Sequence edits in a minibinder directed at a Nitrosomonas resolvase domain

A lone tryptophan lies at one edge of the binding site on the helix-turn-helix domain of a Nitrosomonas resolvase. Beside it runs a largely helical surface of hydrophobic side chains, bordered by charged and polar ones. The starting design, an 85-residue minibinder, faced this surface with its second and third helices. Every structure and every effect on binding described here was predicted by computation, and none was measured.

Target sequence: MIEEKDIVEDIFSQIREIMGNQFHGEVFIKLNQIEARVRQKWGGTEPYIPKNREKKKAKEKAANDLKNGVPPKEVIKSTGISRTEVYRLLNRNR

Starting binder sequence: SRRAVERAIRALMRVVRRLARVVAASGGSEQDRETARQLDRLPPRLRRRLRQLMARGRLGLAMELAVDLIDFIREWERAVRRAAQ

Co-folded model of the target and the binder:
């Protein structure tokens, strides 16, 4: 009826929908970190998002790599930034 | 242990309901009232999904997720309280 990965996705999707677009930046980041860790450890494919200072460096590297034409999937692997965040950065570079 | 996961689920439901009350009390806008209503409807849905993971034998996953979400909801509440200052 419902697959296990759909169960996890549904939980995070519902929470994000309630949070909306206005929000508290640290809270959104924490939710993404939880999802990334859960997917990595229990069947997810997205890498762990680095904390604070390392995350800022990783985001800067990711934005630069995308600007230089590096494919999003490779940027996700090399920087550890979530798929969602990488595609958000990609949209900003266009 | 199933019993430990059920305790964690109950704790998660409590912090979500508390967050709903904090949001309702801090907001005067229709948007805040809608958010509080959505948060009030969230606990039974979270419980259902976590129990689905338990039914599939994924007690470790359900436990870790419940605990992490408790901490997340507490941080969300803190952020709402700060914004209301």
């Amino acid at each position: 009826m419902i697959e296990e990965k759909d169960i996890v996705e549904d939980i995070f999707s519902q929470i994000r929908e309630i949070m909306g677009n206005q929000f508290h930046g640290e809270v959104f980041i924490k939710l993404n970190q939880i999802e990334a860790r859960v997917r990595q450890k229990w069947g997810g494919t997205e890498p762990y998002i680095p904390k604070n200072r390392e995350k800022k460096k990783a985001k800067e590297k990711a934005a630069n790599d995308l600007k230089n034409g590096v494919p999003p999937k490779e940027v996700i692997k090399s920087t550890g930034i979530s798929r969602t965040e990488v595609y958000r950065l990609l949209n900003r570079n266009r | 242990s199933r019993r430990a996961v059920e305790r964690a689920i109950r704790a998660l439901m409590r912090v979500v309901r508390r967050l709903a009350r904090v949001v309702a009390a801090s907001g005067g806008s229709e948007q805040d009232r809608e958010t509080a209503r959505q948060l009030d409807r969230l606990p039974p849905r979270l419980r259902r999904r976590l129990r689905q993971l338990m039914a599939r034998g994924r007690l470790g996953l359900a436990m870790e997720l419940a605990v992490d979400l408790i901490d997340f909801i507490r941080e969300w509440e803190r952020a709402v309280r700060r914004a209301a200052q």

All edits were made in the binder, and each trial was built on and compared with the running best, initially the starting design.

(1) R49Y/R56N was predicted to be neutral, and the starting design remained the running best. In helix 2, R49 had lain against target I7 and I11 and formed a salt bridge with D10. Tyrosine gave up the bridge but kept all these neighbours and reached target Q14. N56 lost the arginine's hydrogen bond to the backbone of target I2 and touched target Y48 instead. The new contacts may have offset the lost ones.

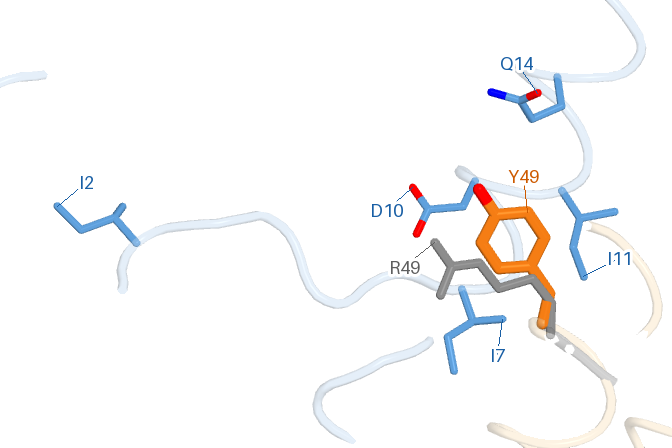
R49Y beside target I7, D10, I11 and Q14, with the old side chain in gray, the new one in orange and target residues in blue. Only one of the repeated predictions is pictured each time, with dashes for its possible hydrogen bonds; the text counts only contacts that most of the models share.

(2) P43A/E75D was predicted to be beneficial and became the running best. In helix 3, E75 had only grazed target V27 and K30, whereas the shorter aspartate rested against K30 and formed a salt bridge with it. Position 43 made no stable target contact, but removing proline may have steadied helix 2, where binder L42 now reached target I15 and binder R45 paired with target D10. Either edit could have supplied the gain.

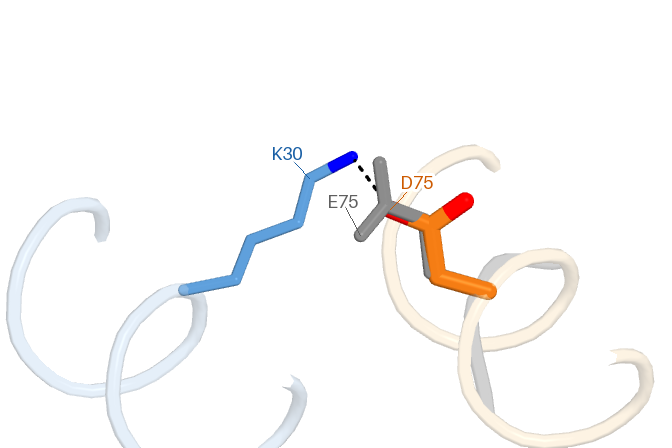
E75D next to target K30.

(3) L61V/A79Y was expected to hurt binding and was dropped. Near the start of helix 3, L61 had leaned on the target's tryptophan, W42. The shorter valine lost that contact and only brushed target V38, while the hydrogen bond from binder E64 to W42 also disappeared. Farther along the helix, the bulky Y79 met target F23 in place of H24, the alanine's partner.

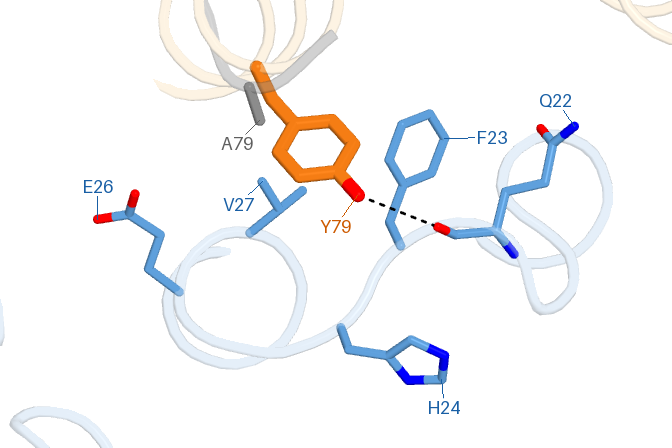
A79Y near target F23, H24 and V27.

(4) R56Q/F72W was predicted to be strongly deleterious and was not kept. Q56 traded the hydrogen bond to target I2 for a backbone hydrogen bond with target Y48. W72 retained the phenylalanine's neighbours, target I15, M19, V27, L31 and I34, adding contact with K30 and a hydrogen bond to the V27 backbone. However, binder D75 no longer rested against target K30, nor binder W76 against target I18, so the larger ring may have crowded its neighbours.

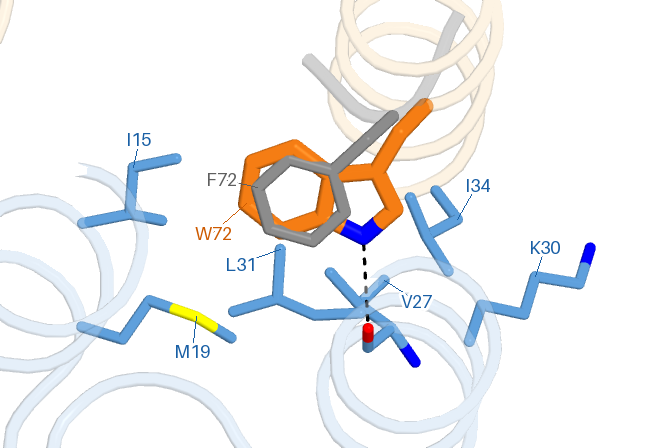
F72W among target I15, M19, V27, K30, L31 and I34.

(5) For Q38H/L65P the predicted effect was severely deleterious, and the variant was discarded. It could not be placed on the target with confidence, so its contacts were unknown. Binder Q38 had touched target I18, and binder L65 had sat against target F12 and V38. Proline lacks a backbone NH and probably disrupted helix 3, although a contribution from the histidine could not be excluded.

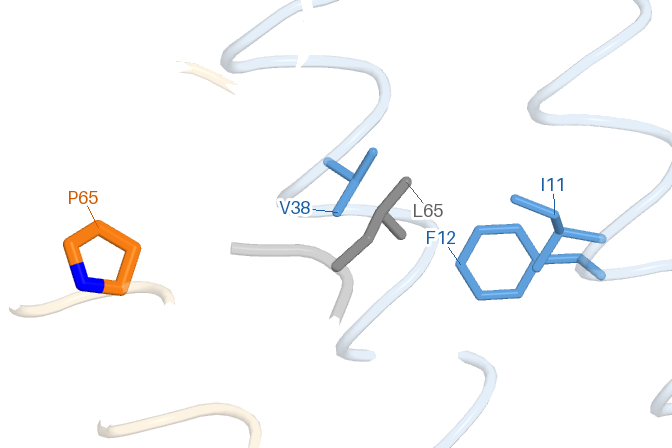
L65P, with the variant laid onto the earlier design's pose, near target I11, F12 and V38.

(6) R45D/R49A was expected to hurt, leaving the running best unchanged. Both helix 2 arginines had formed salt bridges with target D10, and both bridges were lost. D45 still touched target Q14 but put a negative charge near an acidic residue. A49 kept contact with target I11 but fell short of I7, which the arginine's long side chain had covered.

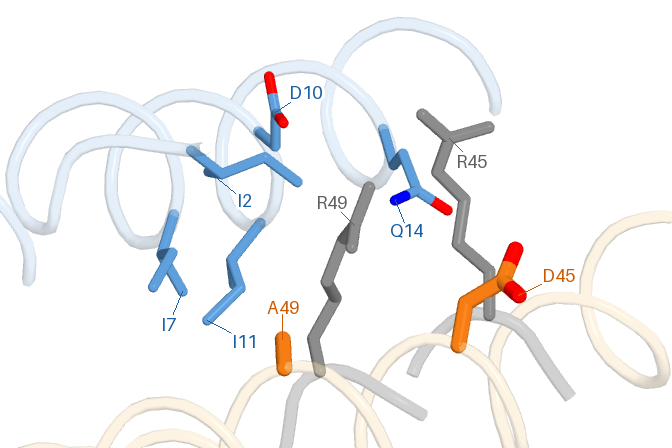
R45D/R49A opposite target I7, D10, I11 and Q14.

(7) L39E/D75N was rejected, with a large deleterious effect predicted. In helix 2, E39 remained against target I18, as leucine had, and gained a hydrogen bond to target Q22, but it brought a charge to a hydrophobic contact. The uncharged N75 could not form a salt bridge with target K30 and scarcely met it. Either change was a plausible source of the loss.

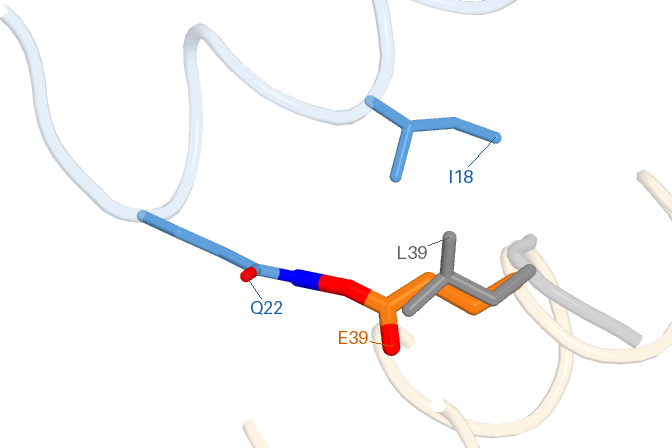
L39E beside target I18 and Q22.

(8) T35N/L42V was predicted to be deleterious and was set aside. Binder T35 had rested against target Q22, whereas asparagine only skimmed Q22 and I18. Binder L42 had spanned target I15 and I18, and the shorter valine touched Q14 and I18 instead. Binder L46 picked up I15, apparently without compensating. Both new residues also favor helices less than leucine does.

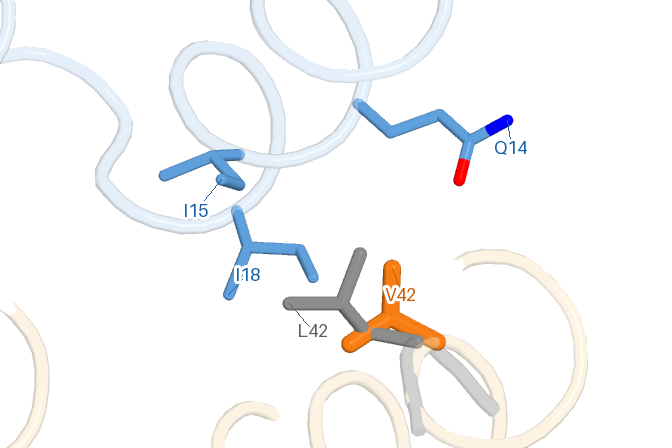
L42V facing target Q14, I15 and I18.

(9) A large deleterious effect was predicted for L65A/D71E, which was not carried forward. Alanine lost the leucine's contact with target F12 and hardly reached V38, probably leaving a gap in the hydrophobic centre of the interface. Binder L69 also lost target I15. Farther along helix 3, D71 had been only marginally in touch with target K30, and E71 found no lasting partner.

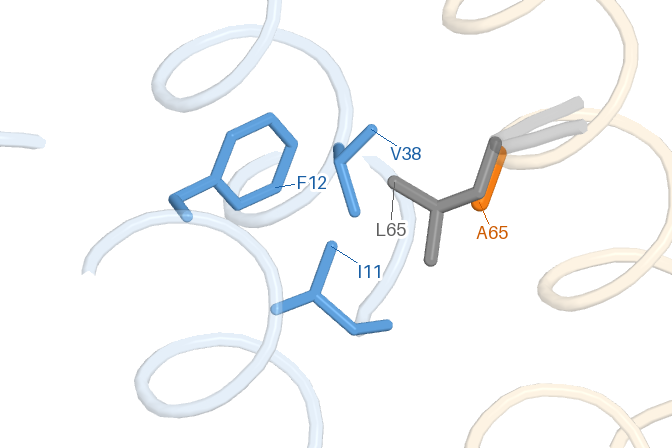
L65A opposite target I11, F12 and V38.

(10) R58S/F72L was expected to help, and it became the running best. In the loop before helix 3, R58 had formed a salt bridge with target E4 and a hydrogen bond to the backbone of target W42. Serine simply hydrogen-bonded to E4. L72 gave up target I15 and M19 and settled against V27, K30, L31 and I34. Elsewhere, binder L61 gained target E4, and binder D32 hydrogen-bonded to target Q22. The smaller side chains may have let the binder seat better, though their contributions were not separated.

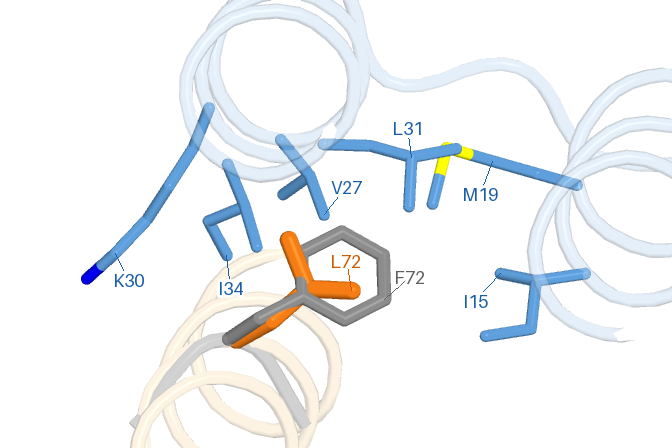
F72L among target I15, M19, V27, K30, L31 and I34.

(11) L42Q/R45W was predicted to be deleterious and was dropped. Like valine before it, the binder's polar Q42 touched target Q14 and I18 but lost I15. W45 spread over target D10, I11 and Q14 but could not replace the arginine's salt bridge. Hydrogen bonds from binder R56 to target I2 and from binder S58 to target E4 also vanished.

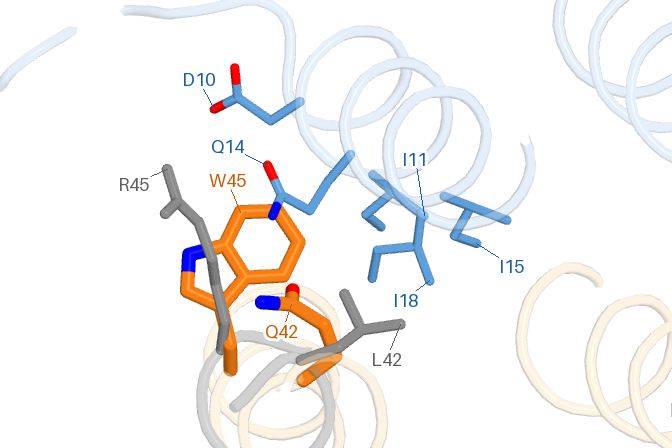
L42Q/R45W facing target D10, I11, Q14, I15 and I18.

(12) T35Y/L65W was expected to hurt considerably and was rejected. Y35 added target N21 to the threonine's contact with Q22. W65 kept target F12 but left V38 and extended toward I7, V8 and I11. Meanwhile, binder L42 lost target I18 and binder L53 lost target I7, suggesting that the added bulk displaced helix 2.

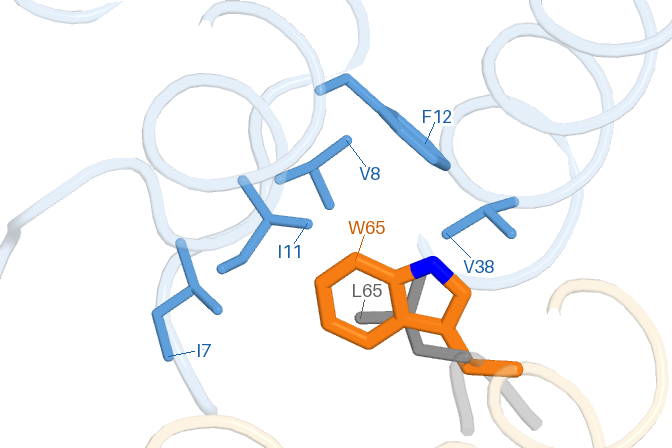
L65W among target I7, V8, I11, F12 and V38.

(13) L39Y/L50M, predicted to be strongly deleterious, was also discarded. The direct contacts did little to explain this: Y39 touched target I18 as leucine had, and position 50 only grazed target I11 in both designs. The losses lay elsewhere along helix 2, where binder D32, R45 and R56 gave up their polar links to target Q22, D10 and I2, respectively.

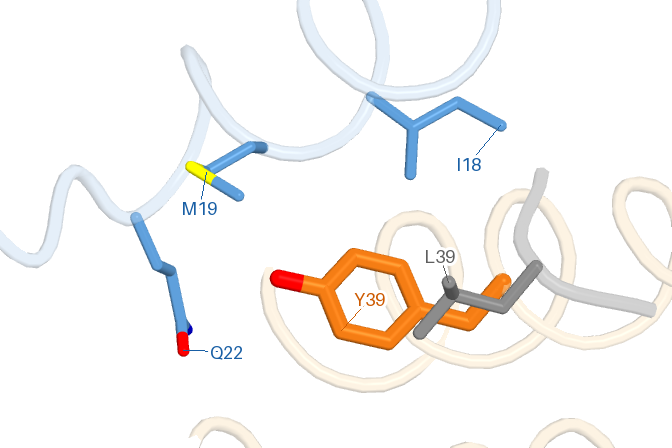
L39Y near target I18, M19 and Q22.

(14) The prediction for E64P/L72K was severely deleterious, and the running best stood. No reliable bound arrangement emerged. Binder E64 had formed a salt bridge with target K41 and a hydrogen bond to target W42, and proline could supply neither while also threatening helix 3. Lysine at 72 would have brought a positive charge among target V27, L31 and I34, next to the like-charged K30. Either edit might have sufficed.

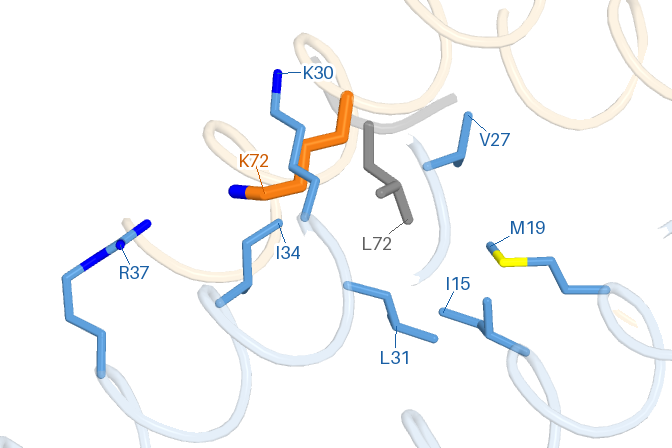
L72K, with the variant laid onto the earlier design's pose, near target V27, K30, L31 and I34.

(15) D32S/L61Q was expected to hurt and was not adopted. Binder S32 preserved the aspartate's hydrogen bond to target Q22. Q61 stayed against target W42 but lost E4, and the nearby binder residues R56 and S58 lost their hydrogen bonds to target I2 and E4. A polar amide may have supported this end of the interface less well than leucine.

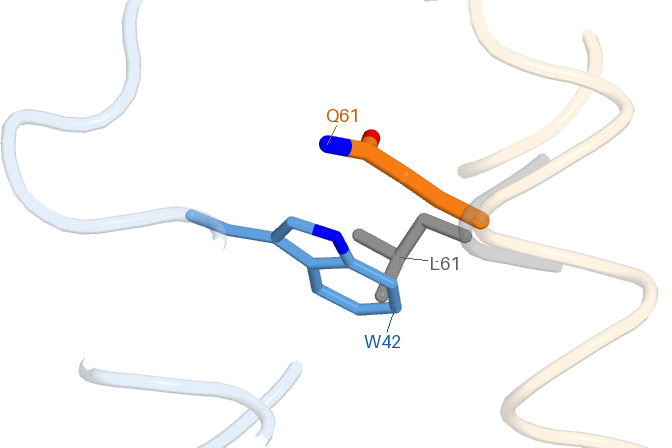
L61Q beside target W42, with the old binder laid onto the new pose.

(16) D68Y/W76I was predicted to be highly deleterious and was abandoned. In helix 3, Y68 kept the aspartate's contact with target I34, added V38 and R37, and hydrogen-bonded to R37. I76 retained target M19 and V27 and gained F23, but lost I18, which the broad tryptophan ring had covered. Binder L72 also lost target V27. The added contacts evidently did not make up for the disturbed packing.

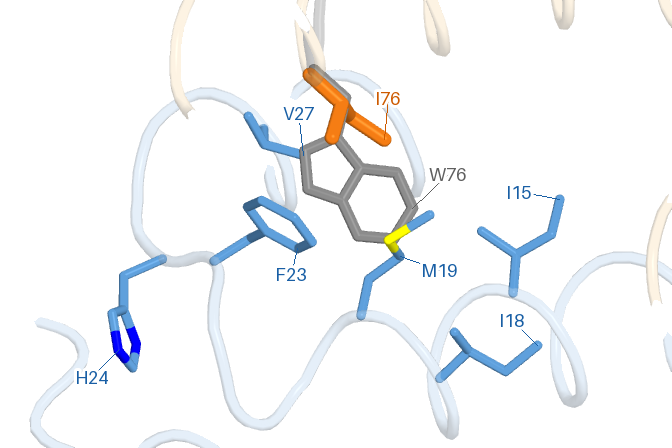
W76I near target I18, M19, F23 and V27.

(17) For A11R/A79P the predicted effect was deleterious, and neither edit was retained. Position 11, in the binder's first helix, had no persistent target contact before or after. P79 touched target F23 instead of H24 and may have distorted the end of helix 3. Hydrogen bonds from binder Q38 to target N21 and from binder R56 to target I2 were also lost.

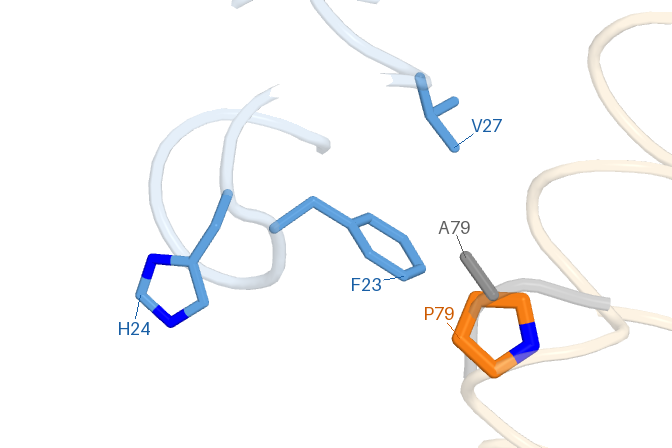
A79P near target F23, H24 and V27.

(18) Q52M/A79I was expected to hurt and was set aside. In helix 2, M52 made firmer contact with target I7 than glutamine had, while I79 kept target H24 and added V27. Despite these gains, binder R56 lost its hold on target I2 and E3, and binder S58 its hydrogen bond to target E4. The larger hydrophobic surfaces may have come at the expense of the overall fit.

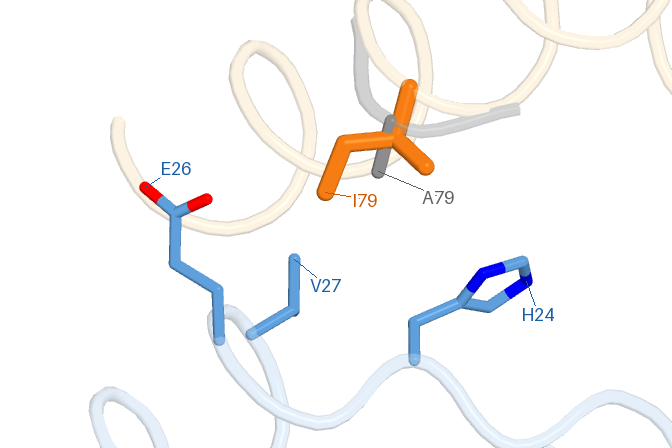
A79I beside target H24, E26 and V27.

(19) D71H/L72F was predicted to be deleterious and was not kept. In the running best, binder D71 had formed a salt bridge with target K30, whereas histidine made no stable contact. The restored F72 regained target I15 and M19 but left K30, and binder L69 lost I15. This agreed with a preference for leucine at 72, although the lost salt bridge offered an equally reasonable explanation.

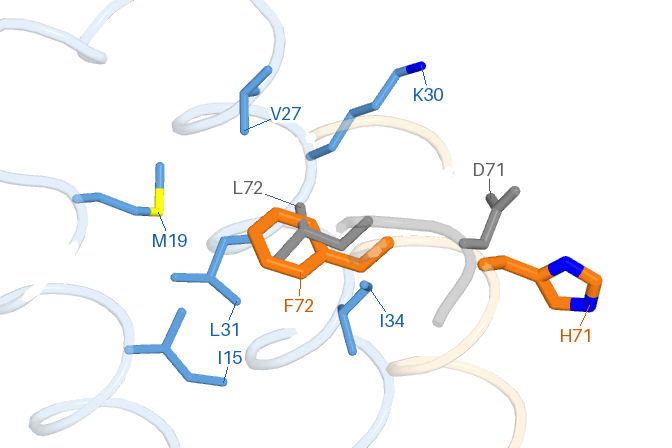
D71H/L72F near target I15, M19, V27, K30, L31 and I34.

The overall best design came from trial 10 and carried P43A/R58S/F72L/E75D. It had a confidently modelled interface and was predicted to bind far better than the starting design.

Final binder sequence: SRRAVERAIRALMRVVRRLARVVAASGGSEQDRETARQLDRLAPRLRRRLRQLMARGSLGLAMELAVDLIDLIRDWERAVRRAAQ

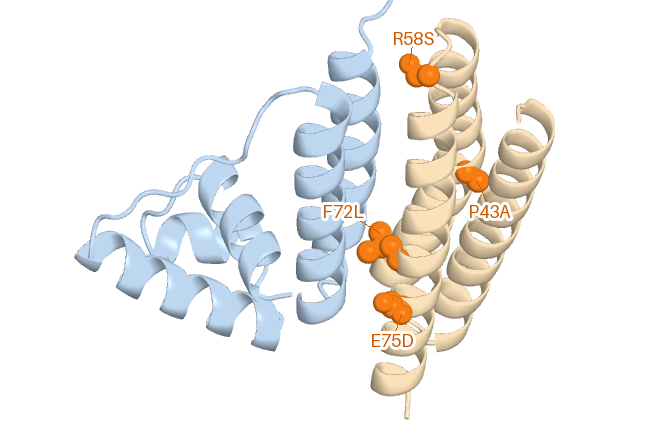
The final complex, with the target in pale blue, the binder in pale orange and side chains that differ from the start as orange spheres.

Because edits came in pairs, the preferences at individual positions remained inferences. The predictions favored a hydrophobic core of mostly medium-sized side chains. In helix 2, binder L39 and L42 covered target I18, with L42 also reaching I15, while binder L46 and L53 met target I11 and I7. In helix 3, binder L61 lay against target W42, L65 against target F12 and V38, L69 against target I15, and L72 against target V27, L31 and I34. Binder W76 spanned target I18, M19 and V27, and a small alanine at 79 sat beside target H24. Position 65 appeared especially demanding, since every variant that replaced its leucine was predicted to be much worse.

Around this core, the predictions favored complementary charges and hydrogen bonds: binder R45 and R49 opposite target D10, binder D71 and D75 opposite target K30, and binder E64 beside target K41 and W42. Binder R56 and S58 secured target I2 and E4, although the contacts of R56 and the salt bridge of R49 could be exchanged together for others without predicted cost. The predictions disfavored proline in the contacting helices, polar or charged replacements for core leucines, smaller side chains at binder positions 42, 61, 65 and 76, and extra bulk at 39, 65, 72 and 79, even where that bulk added contacts.